An exposed β-strand edge beside a patch of aromatic side chains poses a double chemical problem: a binder has to offer hydrogen bonds to a polar backbone while covering a greasy surface next door. That was the situation at this site on a bacterial protein, a putative pterin-4-alpha-carbinolamine dehydratase.

The target's sequence was: MEKMKELDNNWIFEENSLKRNFMFEDFNEAFDFMQKIAIEAEKINHHPSWSNTYNKLEIILTTHDTGGISELDFKLAKKIDSIFINK

The starting design, a 64-residue minibinder, was: QRRISFSQRLSLEDFFRILRLARRMGVSEEDIRRFARRFFRELRKAGPGEPPPLIPFTFTAPAN

The two are predicted to dock like this:
């Protein structure tokens, strides 16, 4: 839980997962963001669960094998934060 | 297993972008074909000048 301090303040810990909601101008902006994340997720072979509704995106990170949060979840969350800041 | 959900009115361009993302995420070709058949069925129902209907869809992908 101390590693949560290394993440954007909008990440929450809920149901053994890291969760964050994003809002964009439109679907195209949300999808472009998802595409960039998918590239990074493929590199580390660790993927999010996510739900897009129009311009909104919810990302949920967890590691099923551990029954909770692993270092890969924090690593991907940091990548997601970086992508969002640099968009 | 991972879930990828979309809820949006989809242009043909959006449809192909979603397919590419789904494949990158490891979604099975069977699920891809199901989504494609549903998309084109709904697209054919839309008349000229009418927007495509909203087609909520969820893909399931491997747990990693």
């Amino acid at each position: 839980m101390e590693k949560m301090k290394e993440l954007d303040n909008n990440w929450i810990f809920e149901e053994n997962s890291l969760k964050r909601n994003f809002m964009f101008e439109d679907f195209n902006e949300a999808f472009d963001f998802m595409q960039k994340i998918a590239i990074e997720a493929e590199k580390i072979n660790h993927h999010p669960s996510w739900s897009n509704t129009y311009n909104k995106l919810e990302i949920i990170l967890t590691t099923h094998d551990t029954g909770g949060i692993s270092e890969l979840d924090f690593k991907l969350a940091k990548k997601i934060d970086s992508i969002f800041i640099n968009k | 297993q991972r879930r990828i959900s979309f809820s949006q009115r989809l242009s043909l361009e959006d449809f192909f972008r979603i397919l590419r993302l789904a494949r990158r995420m490891g979604v099975s070709e069977e699920d891809i074909r199901r989504f494609a058949r549903r998309f084109f069925r709904e697209l054919r129902k839309a008349g000229p000048g009418e927007p495509p209907p909203l087609i909520p869809f969820t893909f399931t992908a491997p747990a990693n």

In that design, the binder's first strand paired with the target's backbone from S49 to Y54, while its first helix lay across target F27, F31 and M34. Every structure and outcome here was computed, and none was confirmed by experiment.

The first step was L21F, in the binder's first helix, where leucine rested against target F31 and M34. Introducing L21F raised predicted binding, and this became the best design so far. The phenylalanine kept those neighbours and also reached target Q35, A38 and W50. The larger ring probably filled the space between the target's helix and strand more completely.

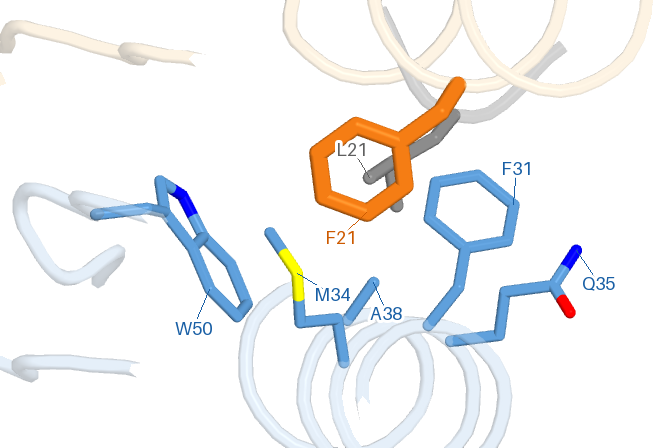
L21F is shown with the old side chain in gray, the new one in orange, and target F31, M34, Q35, A38 and W50 in blue. These views use one predicted model apiece and draw its polar contacts as dashes; a bond that most other predictions lack is treated as absent in the text.

Next came S5N, in the binder's first strand. The serine paired through its backbone with target W50 and N52 and touched S51. The S5N variant lost a great deal of predicted affinity and was dropped. Asparagine made the same contacts, so they did not explain the loss, though its weaker preference for strand geometry may have mattered.

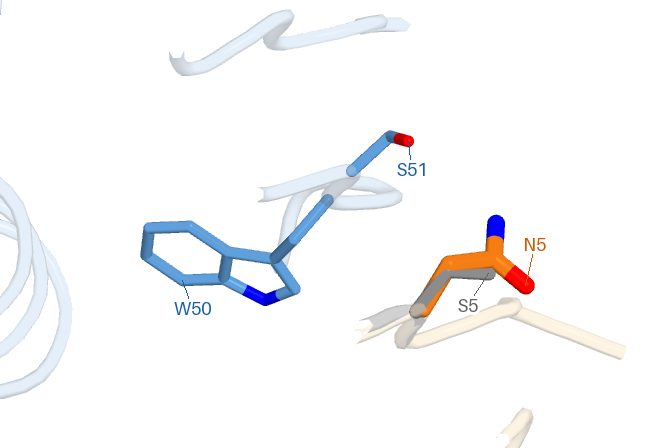
S5N is shown beside target W50 and S51.

The third step, F21D, replaced the ring lying among target F31, M34, Q35, A38 and W50. Under F21D, modelled affinity moved sharply downward, so phenylalanine stayed. The variant could not be placed reliably on the target. A likely reason was the cost of burying a small, charged carboxylate among largely nonpolar neighbours.

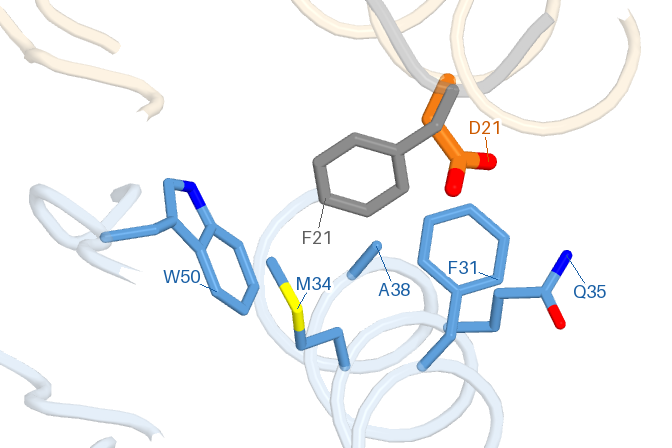
F21D is laid onto the earlier pose, with target F31, M34, Q35, A38 and W50.

Then came R3M+R17L+I18F+F21R. Binder R3 made backbone hydrogen bonds to target S49 and W50. Binder R17 hydrogen-bonded to target N28, leaned on F31 and formed a salt bridge with D32. Binder I18 touched target F27, and binder F21 filled its pocket. Introducing this set greatly lowered predicted binding, and it was discarded. No dependable pose emerged. Another charge at position 21 was a plausible culprit, but its effect could not be separated from the others.

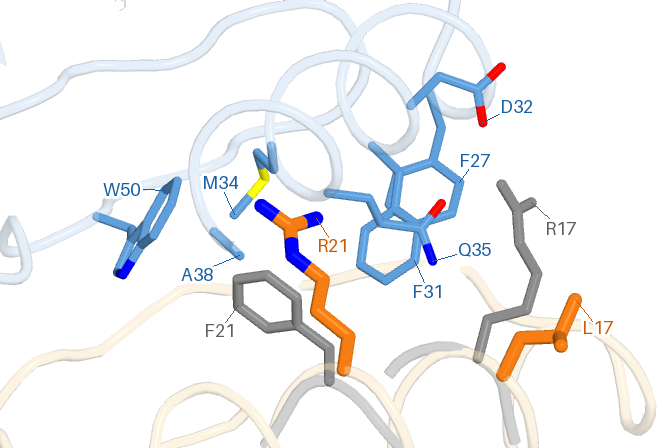
F21R and R17L are laid onto the earlier pose, near target F27, F31, D32, M34 and W50.

In the fifth step, I18K changed the helix isoleucine that touched target F27. The I18K variant lost much of its computed affinity and was set aside. The lysine still touched F27 and now hydrogen-bonded to target N52, but the binder had shifted: its R3 let go of target S49 and W50, and its F57, on the second strand, paired with target N52. Perhaps the original arrangement could not accommodate a charge so near the aromatic patch.

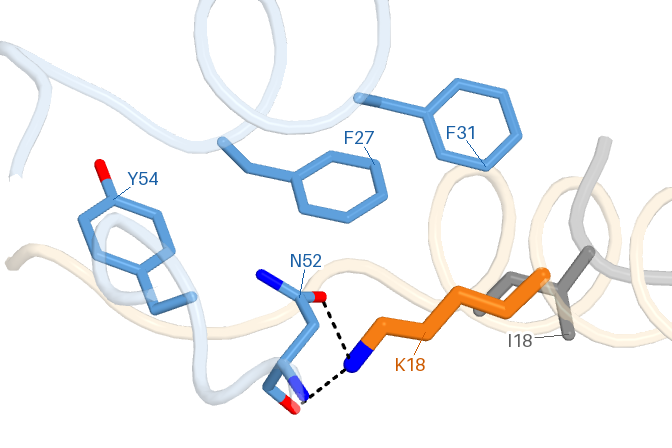
I18K is shown with target F27, F31, N52 and Y54.

The sixth step was R3I+S7E+M25Q. Binder R3 bonded through its backbone to target S49 and W50, binder S7 paired with target N52 and Y54 and touched T53, and binder M25 lay against target A38, H47 and W50. Under these mutations, predicted affinity moved upward, and all three were carried forward. Both strand positions kept their contacts, the glutamine touched and hydrogen-bonded to target W50, and binder R2 gained a bond to the backbone of target P48. A polar partner for the tryptophan may have helped, although no variant isolated it.

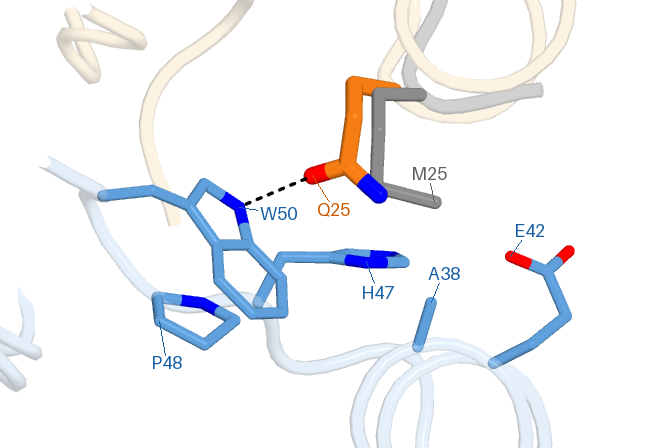
M25Q is shown with target A38, E42, H47, P48 and W50.

Q1E+I4E+S5D+E7S followed. Binder Q1 had a backbone hydrogen bond to target H64, binder I4 rested on target W50, and binder S5 and E7 paired with the target strand. Introducing these mutations lowered expected binding severely, and none was kept. The pose shifted, and all four positions lost lasting contact with the target. Neighbouring acidic residues, together with the loss of a strand-favoring isoleucine, may have undone the pairing.

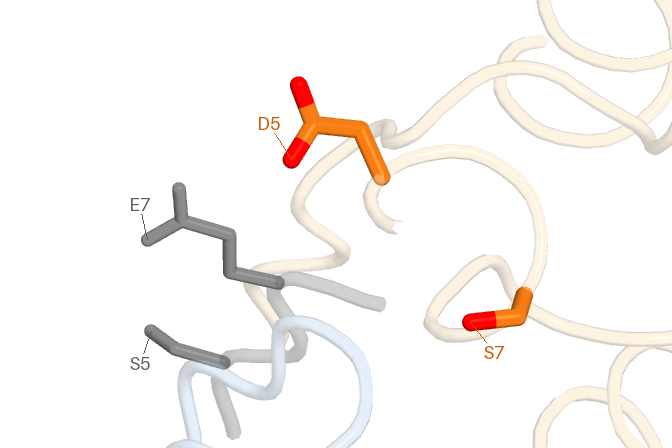
E7S and S5D are shown with the old binder laid onto the new pose.

The eighth step combined I3R+D14I+F57R+A63P. Binder I3 bonded to target S49 and W50, binder D14 touched target F27, and binder A63 touched target H64, while binder F57 had no regular partner on the target. This variant lost predicted affinity heavily and was abandoned. Its placement was too uncertain for contacts to explain why. Arginine had already been accommodated at position 3, so suspicion fell on the other mutations or on the combination.

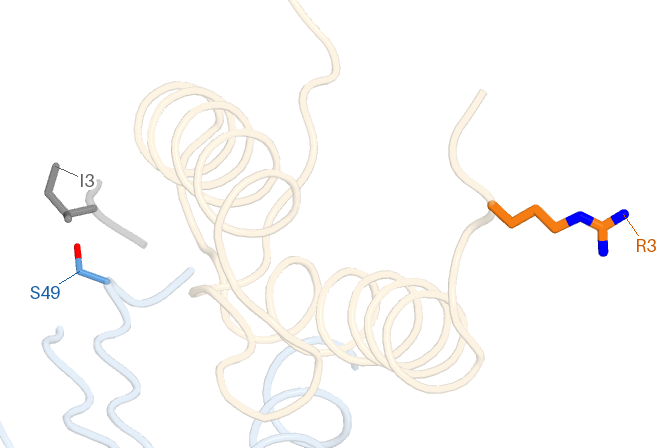
I3R is laid onto the earlier pose, beside target S49.

The ninth step was S5R+R38E+F57M. Of these binder residues, only S5 consistently met the target, at W50, S51 and N52. Under this combination, modelled affinity hardly moved, and the best design so far stood. The arginine preserved the backbone pairing, the other two positions stayed out of contact, and binder L10 came against target F27. The interface was apparently little disturbed.

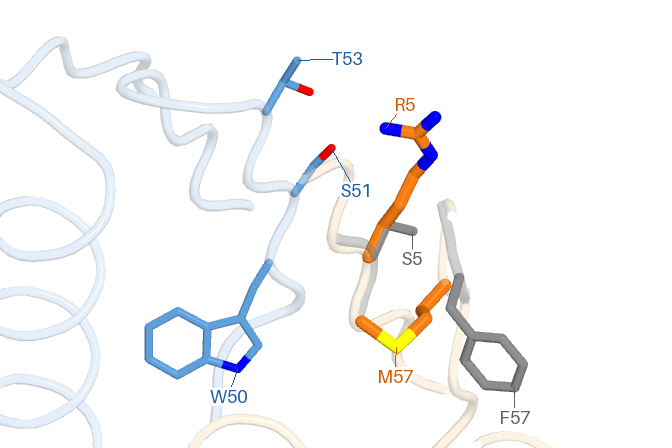
S5R and F57M are shown with target W50, S51 and T53.

Next was S5R+D14T+F40R, changing the same paired serine, the aspartate beside target F27, and a second-helix phenylalanine with no lasting target contact. Introducing these left predicted binding essentially intact, and they were not adopted. The threonine still touched F27. Binder R5 and Q8 gained hydrogen bonds to target T53 and N52 respectively, while binder I18 lost touch with target F31. Such bonds may earn little when they merely replace bonds to water.

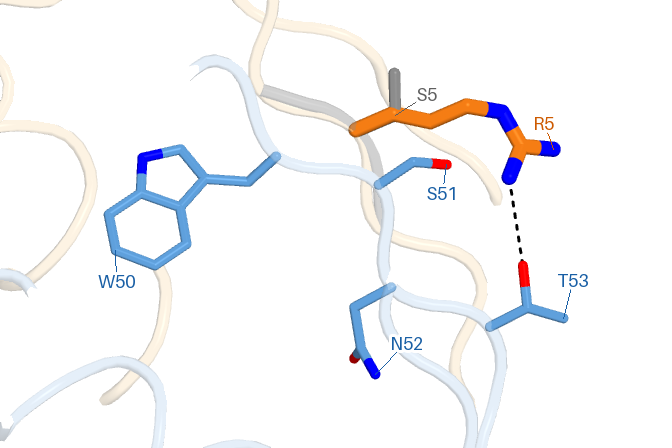
S5R is shown among target W50, S51, N52 and T53.

The eleventh step made S5R alone, at the serine that paired with target W50 and N52 and touched S51. The S5R variant kept about the computed affinity of the best design so far, without replacing it. The contacts were unchanged. Since a long arginine fitted here, size alone was unlikely to explain the earlier result with asparagine.

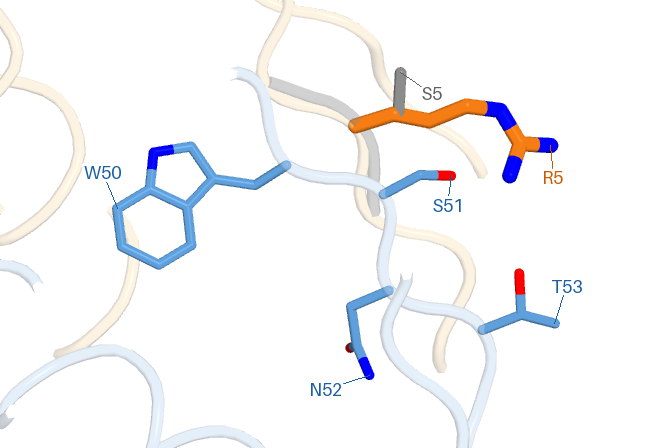
S5R alone is shown with target W50, S51, N52 and T53.

The twelfth step was I3Y+F6I+D14Y. Binder I3 bonded to target S49 and W50, binder F6 nestled among target F27, F31, M34 and N52, and binder D14 touched target F27. Under these mutations, predicted affinity fell steeply, and they were rejected. In a shifted pose, positions 3 and 6 came away from the target, while binder Y14 lay on target F27 and Y54 and bonded to the backbone of N52. Removing the F6 ring may have cost an anchor, though either tyrosine could have contributed.

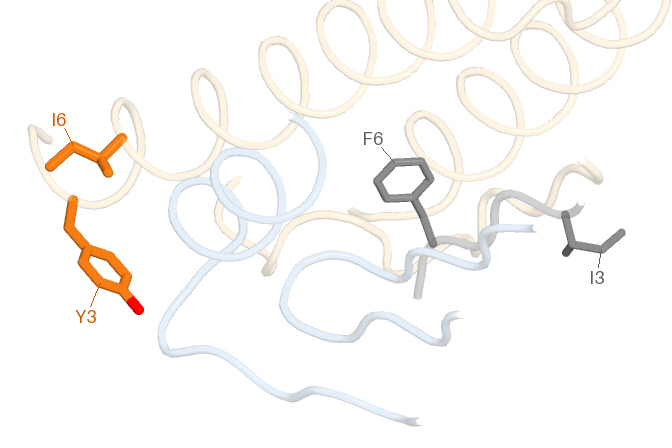
F6I and I3Y are shown with the old binder laid onto the new pose.

Then came S5R+S11D+R38E+P56D. Binder S5 paired with the target strand, whereas S11 in a loop, R38 in the second helix and P56 in the second strand had no persistent target contacts. Introducing the four raised predicted binding, giving a new best design so far. The arginine kept the pairing, and the acidic residues stayed out of contact. Binder L10 and F21 picked up target F27 and Q35 respectively, and binder Q1 lost its bond to target H64. These contacts did not clearly explain the gain. Since S5R alone had been neutral, an indirect effect on fold or charge balance was possible.

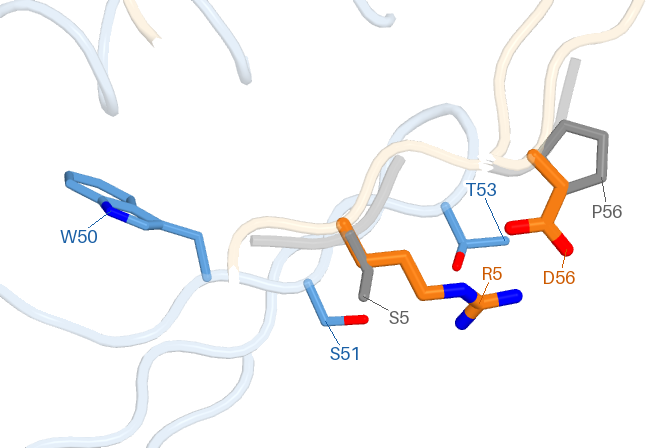
S5R and P56D are shown with target W50, S51 and T53.

The fourteenth step was R2Q+R17Y+Q25Y+N64E. Binder R2 met target H47 and P48, binder R17 engaged target N28, F31, D32 and Q35, and binder Q25 bonded to target W50. Binder N64 touched target H46 and bonded to the backbones of H47, T62 and H64. The variant suffered a large loss of modelled affinity and was dropped. Binder Y25 still bonded to target W50, but binder Q2 only grazed the target, binder Y17 kept just target F31, and binder E64 bonded to target H47 while giving up T62 and H64. The lost polar contacts probably mattered, though no single mutation could be blamed.

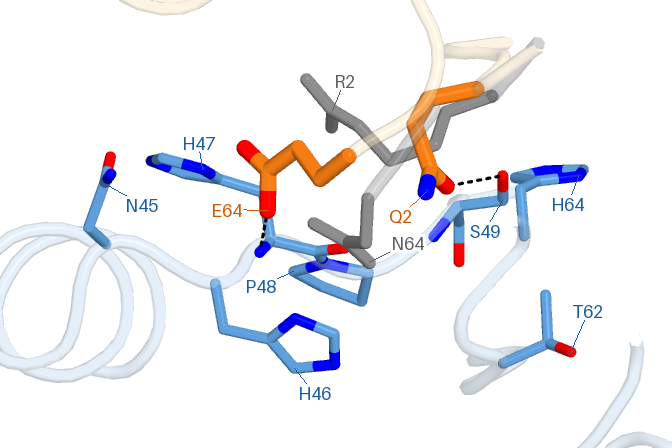
N64E and R2Q are shown near target H46, H47, P48, S49, T62 and H64.

D14I came next, by itself, at the helix aspartate touching target F27. Under D14I, expected affinity stayed about level, so aspartate remained. Isoleucine touched the same ring. Binder R5 gained hydrogen bonds to target S51 and T53, while binder Q8, L10 and R17 gave up some contact. Gains and losses may have cancelled, and this mutation alone now seemed an unlikely cause of the fall in the eighth step.

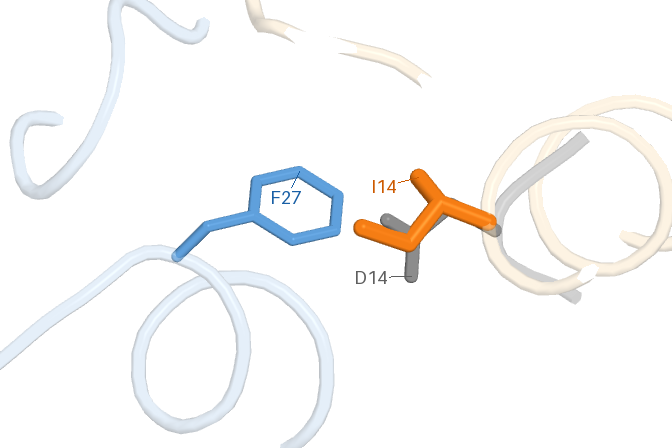
D14I is shown beside target F27.

The sixteenth step, R24L, changed a first-helix arginine that only brushed target E42 and H47. Introducing R24L left predicted binding about the same, and arginine was retained. Leucine brushed the same residues, suggesting that this position now contributed little, despite its salt bridge to target E42 in the starting design.

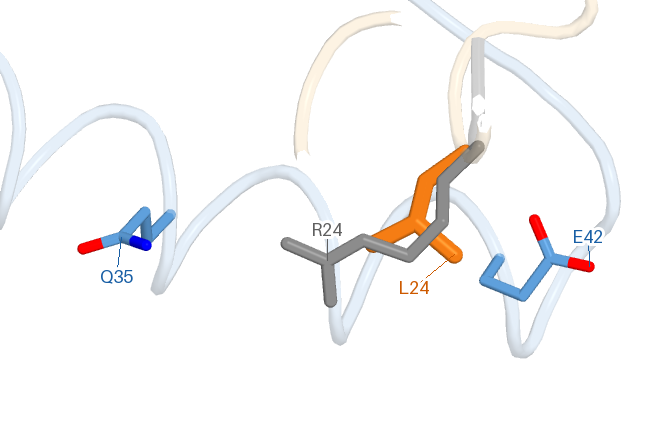
R24L is shown with target Q35 and E42.

The best design overall therefore came from the thirteenth step. It carried R3I+S5R+S7E+S11D+L21F+M25Q+R38E+P56D, with a confidently modelled interface and far better predicted binding than the start.

Its sequence was: QRIIRFEQRLDLEDFFRILRFARRQGVSEEDIRRFAREFFRELRKAGPGEPPPLIDFTFTAPAN

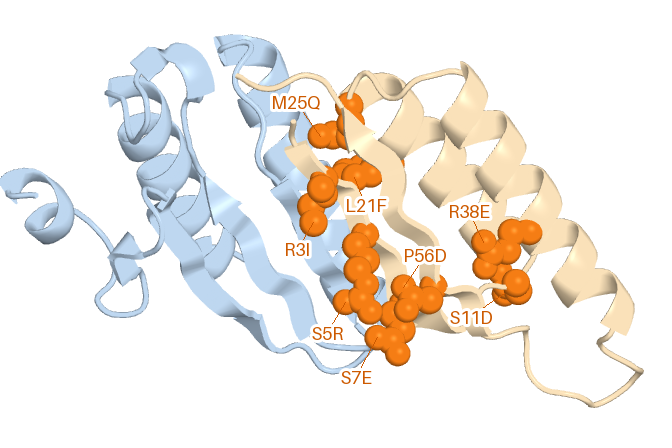
The whole final complex is shown with the target in pale blue, the binder in pale orange, and side chains that differ from the start as orange spheres.

So what did this target want from a binder? The predictions favored a strand, binder positions 3 to 7, paired with the target's backbone from S49 to Y54, with hydrophobic I4 on target W50 and aromatic F6 against target F27, F31 and M34. Position 5 accepted serine or arginine, but not asparagine. On the binder's helix, they favored phenylalanine at 21, the only gain traced to a single mutation, and nonpolar isoleucine at 18, while positions 14 and 24 tolerated substitution.

Around that core, the favored design had polar side chains: binder R17 at target D32, binder Q25 at target W50, and binder R2 and N64 near target H47, although these were only ever changed in groups. The predictions argued against an acidic cluster in the paired strand, against the combination that removed the F6 ring and, most directly, against a charge at binder position 18 or 21.